Mutations in a minibinder against the NrdR ATP-cone domain

The starting design was a helical minibinder of 93 residues that could not be placed on its target with any confidence. That target was the ATP-cone domain of the transcriptional repressor NrdR from Legionella pneumophila.

Target sequence: PLIIKRDGRREPFHIDNLRSGMLRALEKRPVSVDDLEKAIISITEEIRRRGEREIDSQMVGELVMKELFRLDHVAYVRFASVYKRFKDVSD

Starting binder sequence: MNEEEFKKEVIKEIKEIRKEFPDGLKDEEKIDRIADAAVKVMKAHKEFKKNRGGIEELLKALVEFLDTVEKDVSNEEFGDKILKMIVKLAYEQ

Predicted starting complex, target first:
């Protein structure tokens, strides 16, 4: 599906961007690679289940925050900061 | 707990964590600023729970809290414990 950026641009959803963002939030946190990959699968399946051609980048961020809250609260707070800062600049 | 009680509890918890980090947060004004930011997180979380689509205000409050902690707390482990504490306390409200 296409991701609708904050400025109205549309870009393809890239699972590697999702993984990289979550890895950054989980740096030095006690979360296994297996748990991270399960979370990525869960997010990806939710996106596919919706079946929409275009999705708001905010919704992707919300899905990521939901998984991070479950995985590690420090990562959850850190992702909120990363998400907000980069969303405004290069969304 | 009300806003005043929440702030006092946050200050208490920061001081308990500080016992493990003797050189950190000796300035009472810095502790007060962190506690004020924590109150904003608690209030934003309450509104988020009541109002679908209120996540942007919660994100704003969390970013402000993180920025405040990073500015005033140089020890990473101390900062992480403060971040973890706020999630537990604010989300129990």
């Amino acid at each position: 599906p296409l991701i609708i950026k904050r400025d109205g641009r549309r870009e393809p959803f890239h699972i590697d961007n999702l993984r990289s963002g979550m890895l950054r939030a989980l740096e030095k946190r006690p979360v296994s690679v297996d748990d991270l990959e399960k979370a990525i699968i869960s997010i990806t399946e939710e996106i596919r289940r919706r079946g929409e051609r275009e999705i708001d980048s905010q919704m992707v961020g919300e899905l990521v925050m939901k998984e991070l809250f479950r995985l590690d609260h420090v990562a959850y707070v850190r992702f909120a900061s990363v998400y907000k800062r980069f969303k405004d600049v290069s969304d | 707990m009300n806003e005043e009680e929440f702030k006092k509890e946050v200050i208490k918890e920061i001081k308990e964590i500080r016992k493990e980090f003797p050189d950190g947060l000796k300035d009472e004004e810095k502790i007060d600023r962190i506690a004020d930011a924590a109150v904003k997180v608690m209030k934003a979380h309450k509104e988020f729970k009541k109002n679908r689509g209120g996540i942007e205000e919660l994100l704003k409050a969390l970013v402000e809290f993180l920025d405040t902690v990073e500015k005033d707390v140089s020890n990473e482990e101390f900062g992480d414990k403060i971040l973890k504490m706020i999630v537990k306390l604010a989300y129990e409200q």

All structures and binding changes described here were computed from a model, and none was measured. Each variant was made from the running best and compared with it. Mutations are always in the binder, and target residues are identified as such.

The first variant was I55F, in helix 3, where the uncertain placement left the isoleucine with no assignable contacts. It outperformed the start by a wide margin in silico and became the running best. F55 lay against target Q58, G61, E62, M65 and Y83. Glycine leaves a hollow on a helix surface, and a broad ring probably filled this one well enough to anchor the binder.

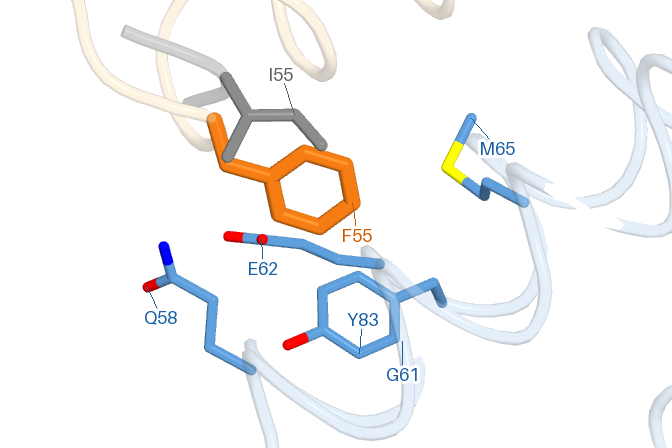
I55F beside target Q58, G61, E62, M65 and Y83, with the old side chain in gray, the new one in orange and target residues in blue. Here and below, any dashes link polar atoms that lie close in one sampled model; some don't hold up in repeat predictions, and the text doesn't count them.

F55N put a small amide in place of the ring covering that patch. This variant underperformed in silico. N55 formed hydrogen bonds to target E62 and K87, while binder L66 lost its packing against target R78. Polar contacts apparently could not make up for the surface buried by the ring.

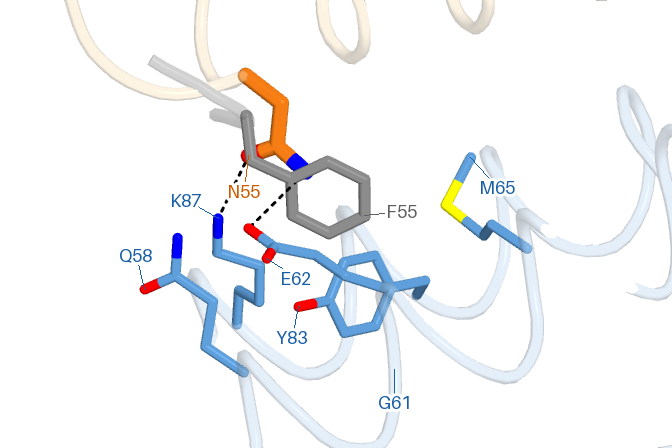
F55N with target Q58, G61, E62, M65, Y83 and K87.

In helix 4, E76Q neutralized a glutamate that only grazed target K28 and R78. It performed about as well as the running best and was not kept. Q76 still brushed target R78, suggesting that the charge had contributed little.

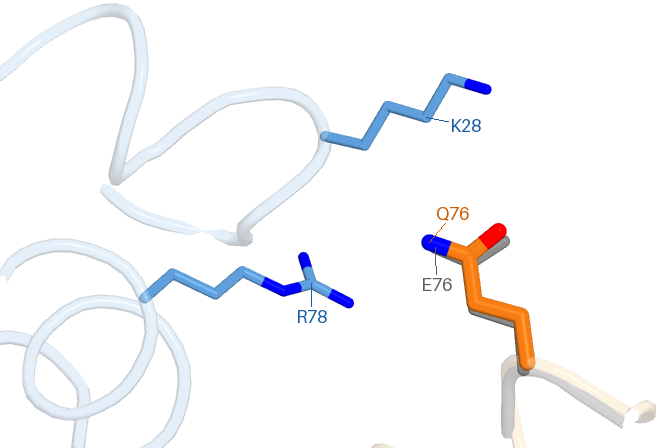
E76Q near target K28 and R78.

K60D reversed the charge of a helix 3 lysine that had no consistent contact with the target. In silico it far outperformed the running best, and it was carried forward. D60 made a salt bridge with target K84, which also gained a salt bridge from binder E56 and packing from binder L59. Replacing a like charge with an opposite one probably let this stretch of helix settle around the target lysine.

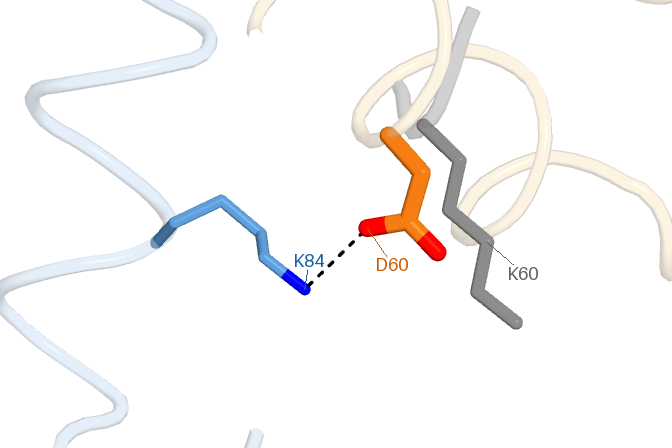
K60D and target K84.

F48Y+K88I changed a helix 2 phenylalanine that lightly touched target E62 and a helix 4 lysine that lightly touched target H73. The pair outperformed the running best in silico, and both mutations were kept. The Y48 hydroxyl formed a hydrogen bond to target E62, and I88 packed against target H73. Binder K84 lost its packing on target V74 but also its closeness to the like charge of target R29. Either mutation could have helped, and this variant did not separate them.

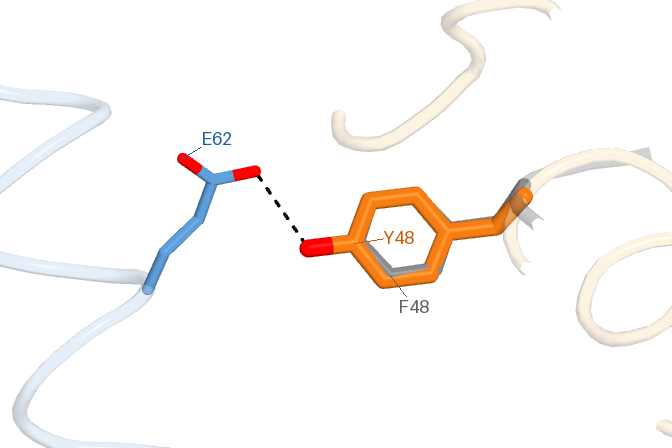
F48Y and target E62.

R52G removed the side chain of a loop arginine with no lasting target contact. The outcome was essentially unchanged, and arginine stayed. G52 just reached target E62, against which binder Y48 now also packed. The loop side chain seemed dispensable.

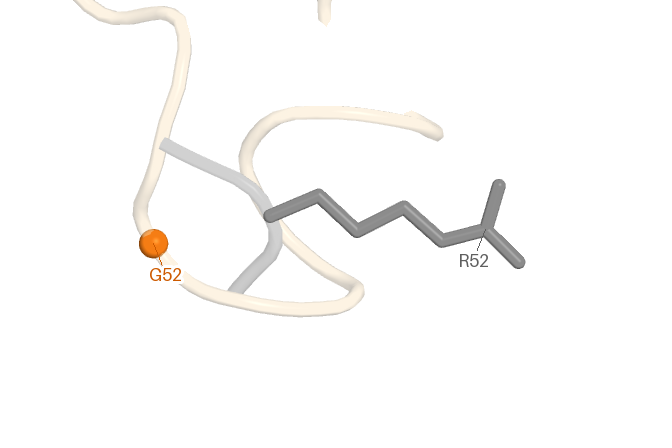
R52G, with the old binder laid onto the new pose and no target residue close enough to draw.

L62V shortened a helix 3 leucine that rested on target Y76 and A80. It underperformed heavily in silico. V62 contacted target V77 and A80, and binder L83 also reached target V77, but binder L59, V63 and L66 lost their packing on target K84, S81 and R78, respectively. Valine is shorter and branches close to the backbone, which may have altered the seating of the whole helix.

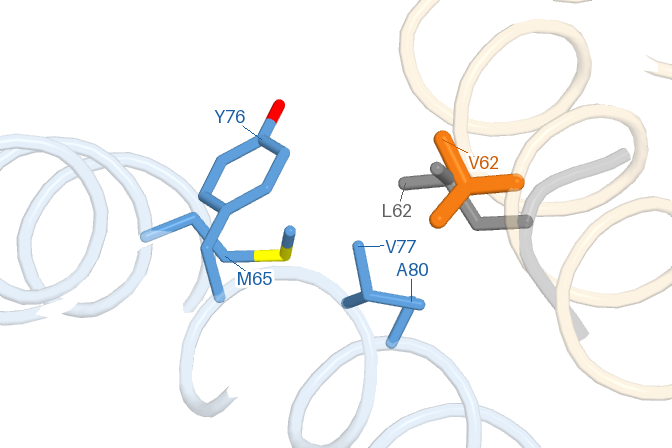
L62V among target M65, Y76, V77 and A80.

V87Y introduced a large aromatic residue where a helix 4 valine packed against target F69. The variant underperformed the running best in silico. Y87 lay against target H73 instead, and a salt bridge present in the running best, between binder E76 and target R78, was lost. The ring was probably too bulky for the space that valine had occupied.

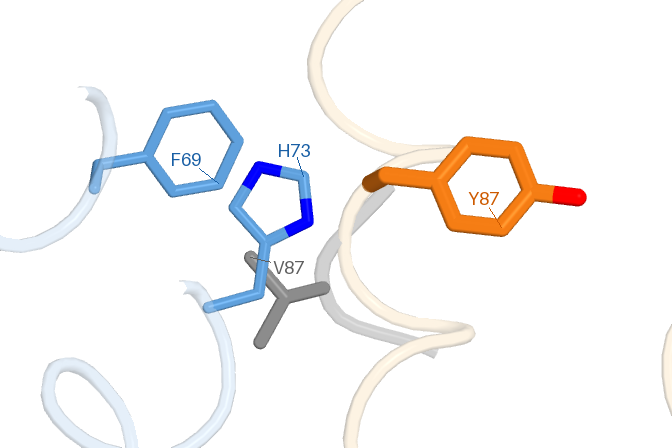
V87Y with target F69 and H73, the old binder laid onto the new pose.

L66P+K84E replaced a helix 3 leucine lying against target V77 and R78, together with a helix 4 lysine that skimmed target H73 and V74. In silico, the combination underperformed by a large margin. P66 retained only target V77, E84 remained peripheral, and binder E76 lost its salt bridge to target R78. Proline disrupts helical hydrogen bonding and was the likelier cause, although the two effects were not separated.

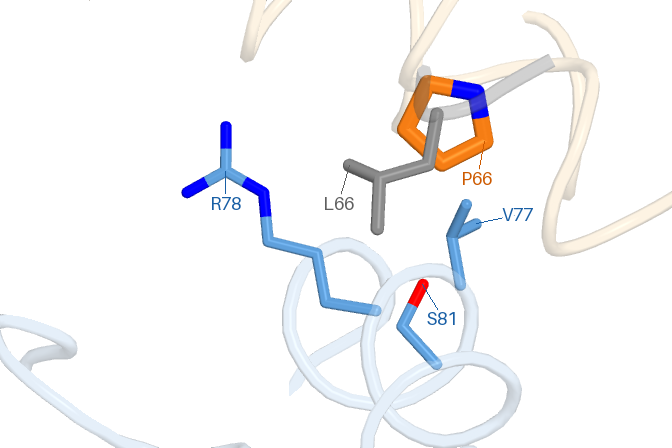
L66P beside target V77, R78 and S81.

K84A changed only that binder lysine at the edge of target H73 and V74. It came out level with the running best and was not adopted. A84 made the same faint contacts, and binder V87 gained packing on target V77. The lysine thus seemed unnecessary, which added to the suspicion of proline in the previous variant without showing that glutamate was harmless.

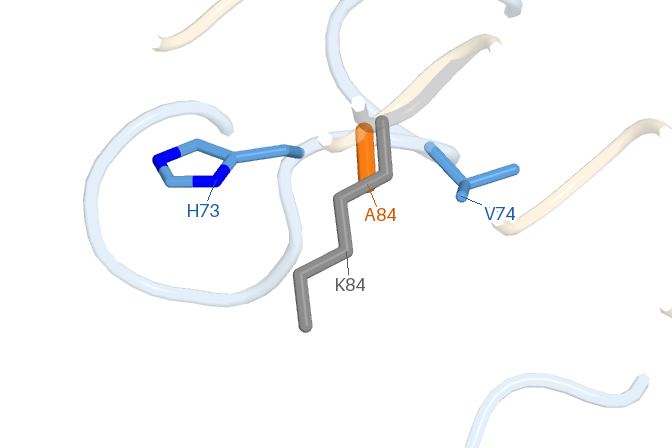
Binder K84A near target H73 and V74.

E56D+L59F altered two helix 3 residues. E56 had packed against target R6 and formed salt bridges with target R6 and K87, while L59 sat among target M65, A80, Y83 and K84. The variant greatly underperformed in silico. D56 kept the salt bridges and F59 kept the same neighbours, but packing was lost between position 56 and target R6, binder F55 and target Y83, and binder V63 and target S81. The larger ring may have wedged the surfaces apart, though this variant alone could not clear the shorter acid.

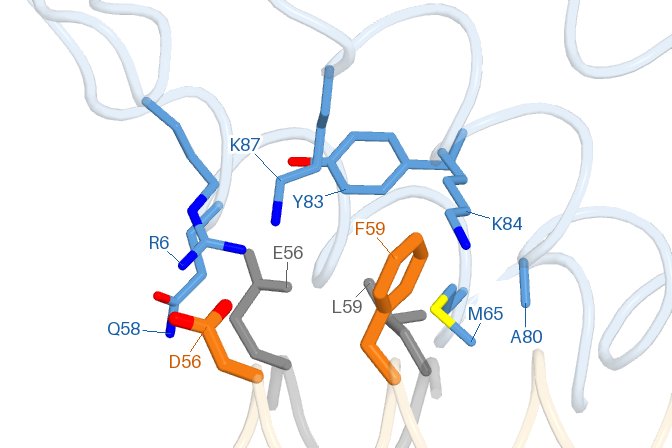
E56D+L59F with target R6, M65, A80, Y83, K84 and K87.

F55I+I88K restored two starting residues, replacing the ring on target Q58, E62, M65 and Y83 and the isoleucine on target H73. This pair underperformed severely in silico. K88 still packed against target H73, whereas I55 reached only target Q58 and E62. Given the large effect of I55F alone, losing contact with target M65 and Y83 was the probable cause.

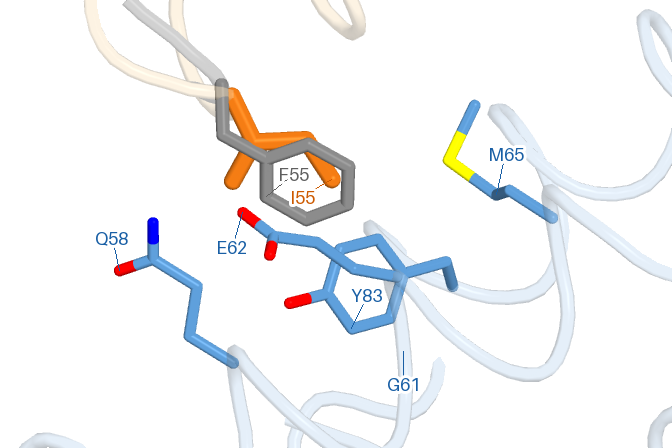
F55I with target Q58, G61, E62, M65 and Y83.

D80V removed a helix 4 acid that formed salt bridges with target R29 and R78 and packed against target V74. The result was comparable to the running best, which stayed in place. V80 only grazed target R29 and V74, and binder E76 lost its salt bridge. Binder K84 approached target R29 and packed on target V74, while binder Y48 packed on target E62. The contacts did not clearly explain why losing the charge pairs cost so little.

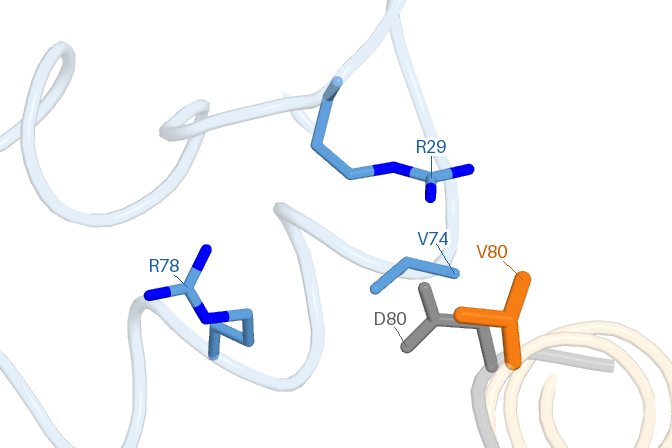
D80V beside target R29, V74 and R78.

E76D shortened the glutamate paired with target R78. It made no appreciable difference in silico and was not retained. D76 had no persistent target contact, and binder Y48 again gained packing on target E62. The salt bridge appeared to be optional, as is common for charge pairs exposed to water.

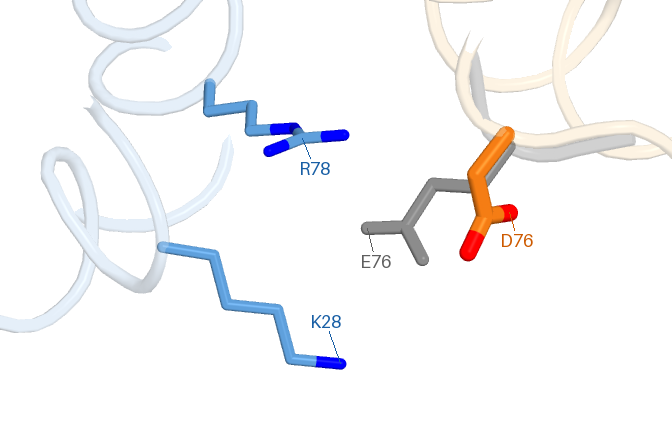
E76D near target K28 and R78.

F55Y+L83H added a hydroxyl to the ring on target Q58, E62, M65 and Y83 and replaced a helix 4 leucine that touched target V74. Together they underperformed the running best by a wide margin in silico. Y55 kept the ring's contacts and added a hydrogen bond to the backbone of target E62, while H83 lay against target V77. Binder L59 and L66 lost their packing on target K84 and R78, respectively. A polar histidine may have suited those valines poorly, or the hydroxyl may have shifted helix 3, but neither mutation was tested alone.

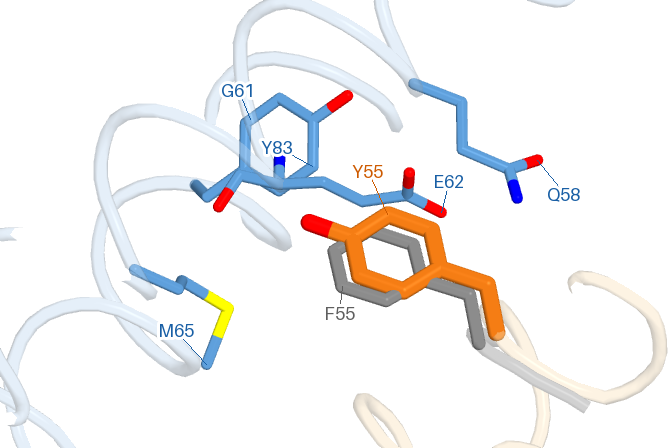
F55Y with target Q58, G61, E62, M65 and Y83.

L62Y enlarged the leucine that rested on target Y76 and A80. The variant roughly matched the running best, and leucine was kept. Y62 packed against target Y76 and V77, and binder L83 also reached target V77. Binder L59 lost its contact with target K84, binder E76 its salt bridge, and binder Y91 its hydrogen bond to target Y76. Set beside L62V, this suggested that the position tolerated extra bulk better than a short side chain unable to reach target Y76.

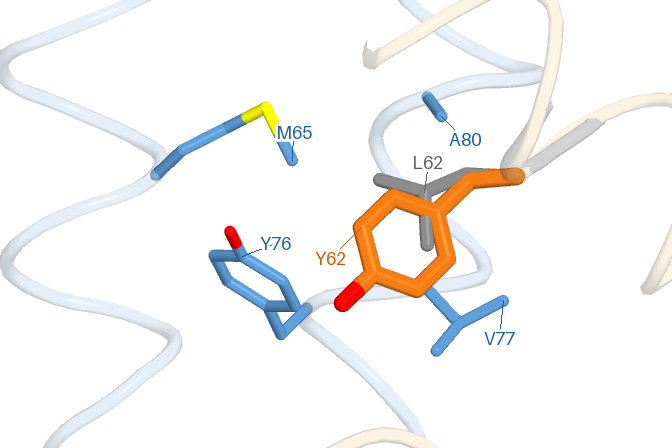
L62Y among target M65, Y76, V77 and A80.

E56D, this time alone, shortened the acid that bridged target R6 and K87. It was on a par with the running best in silico and was not carried forward. D56 paired only with target K87, and binder Y48 gained packing on target E62. This pointed to L59F, alone or in combination with the shorter acid, as the source of the large loss in E56D+L59F.

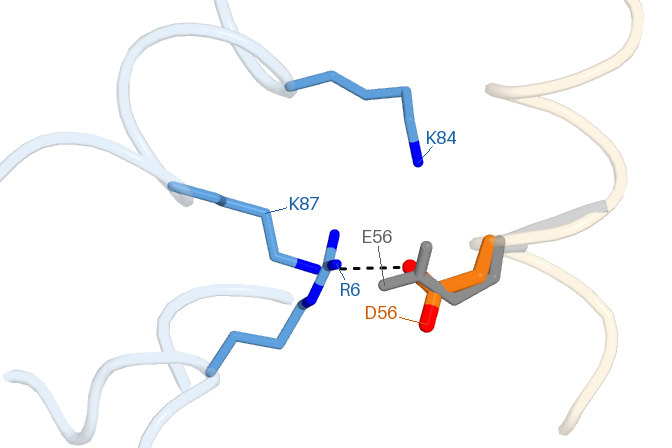
E56D with target R6, K84 and K87.

Y91L replaced a helix 4 tyrosine that lay against target F69 and Y76 and formed a hydrogen bond to the latter. Performance was about the same, and tyrosine stayed. L91 still packed against target Y76. Binder L62 and I88 lost their packing on target Y76 and H73, respectively, but new contacts from binder L83 to target V77 and from binder E92 to target F69 may have compensated.

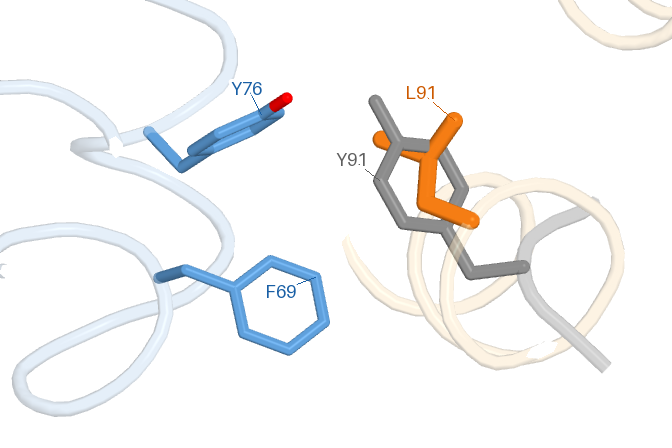
Y91L beside target F69 and Y76.

E16K+I88K reversed a helix 1 charge with no regular target contact and replaced the isoleucine on target H73. The pair neither outperformed nor underperformed appreciably in silico and was not kept. K16 stayed out of the interface, K88 only brushed target H73, and binder K84 returned to target V74 and the vicinity of target R29. Unless E16K masked a loss, isoleucine mattered little here, making F48Y the likelier source of the gain from F48Y+K88I.

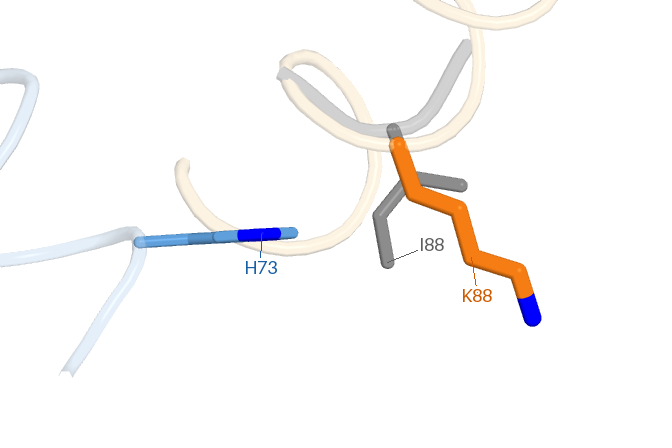
I88K and target H73.

The best design overall was I55F+K60D+F48Y+K88I. It far outperformed the start in silico and had a confidently predicted interface.

Final binder sequence: MNEEEFKKEVIKEIKEIRKEFPDGLKDEEKIDRIADAAVKVMKAHKEYKKNRGGFEELLDALVEFLDTVEKDVSNEEFGDKILKMIVILAYEQ

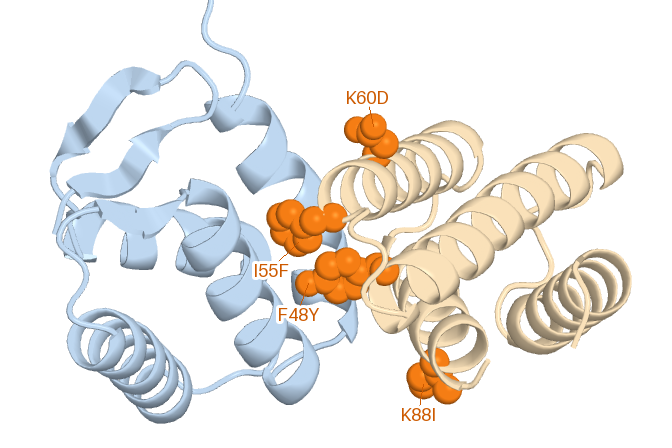
The whole final complex, with the target in pale blue, the binder in pale orange and side chains that differ from the start as orange spheres.

The predictions favored a binder that laid the hydrophobic face of helix 3 along the target's helices. The clearest preferences were phenylalanine at binder position 55, reaching target M65 and Y83, and an acid at position 60 facing target K84. Binder L59, L62, V63 and L66 continued the packing across target Y76 to K84, with tyrosine also tolerated at position 62. Either acid served at position 56, near target R6 and K87, and a tyrosine at position 48 probably helped by hydrogen bonding to target E62. On helix 4, the best design placed nonpolar L83 and compact V87 against target V74 and F69, while binder positions 76, 80, 84, 88 and 91 each accepted a substitution with little change in predicted binding.

The predictions disfavored isoleucine or asparagine at binder position 55, lysine at 60, valine at 62 and tyrosine at 87. Phenylalanine at 59, proline at 66 and histidine at 83 were also suspect, although each was seen only alongside another mutation. Overall, predicted binding appeared to depend most on keeping helix 3 closely seated, with side chains sized to the surface and an acid opposite target K84.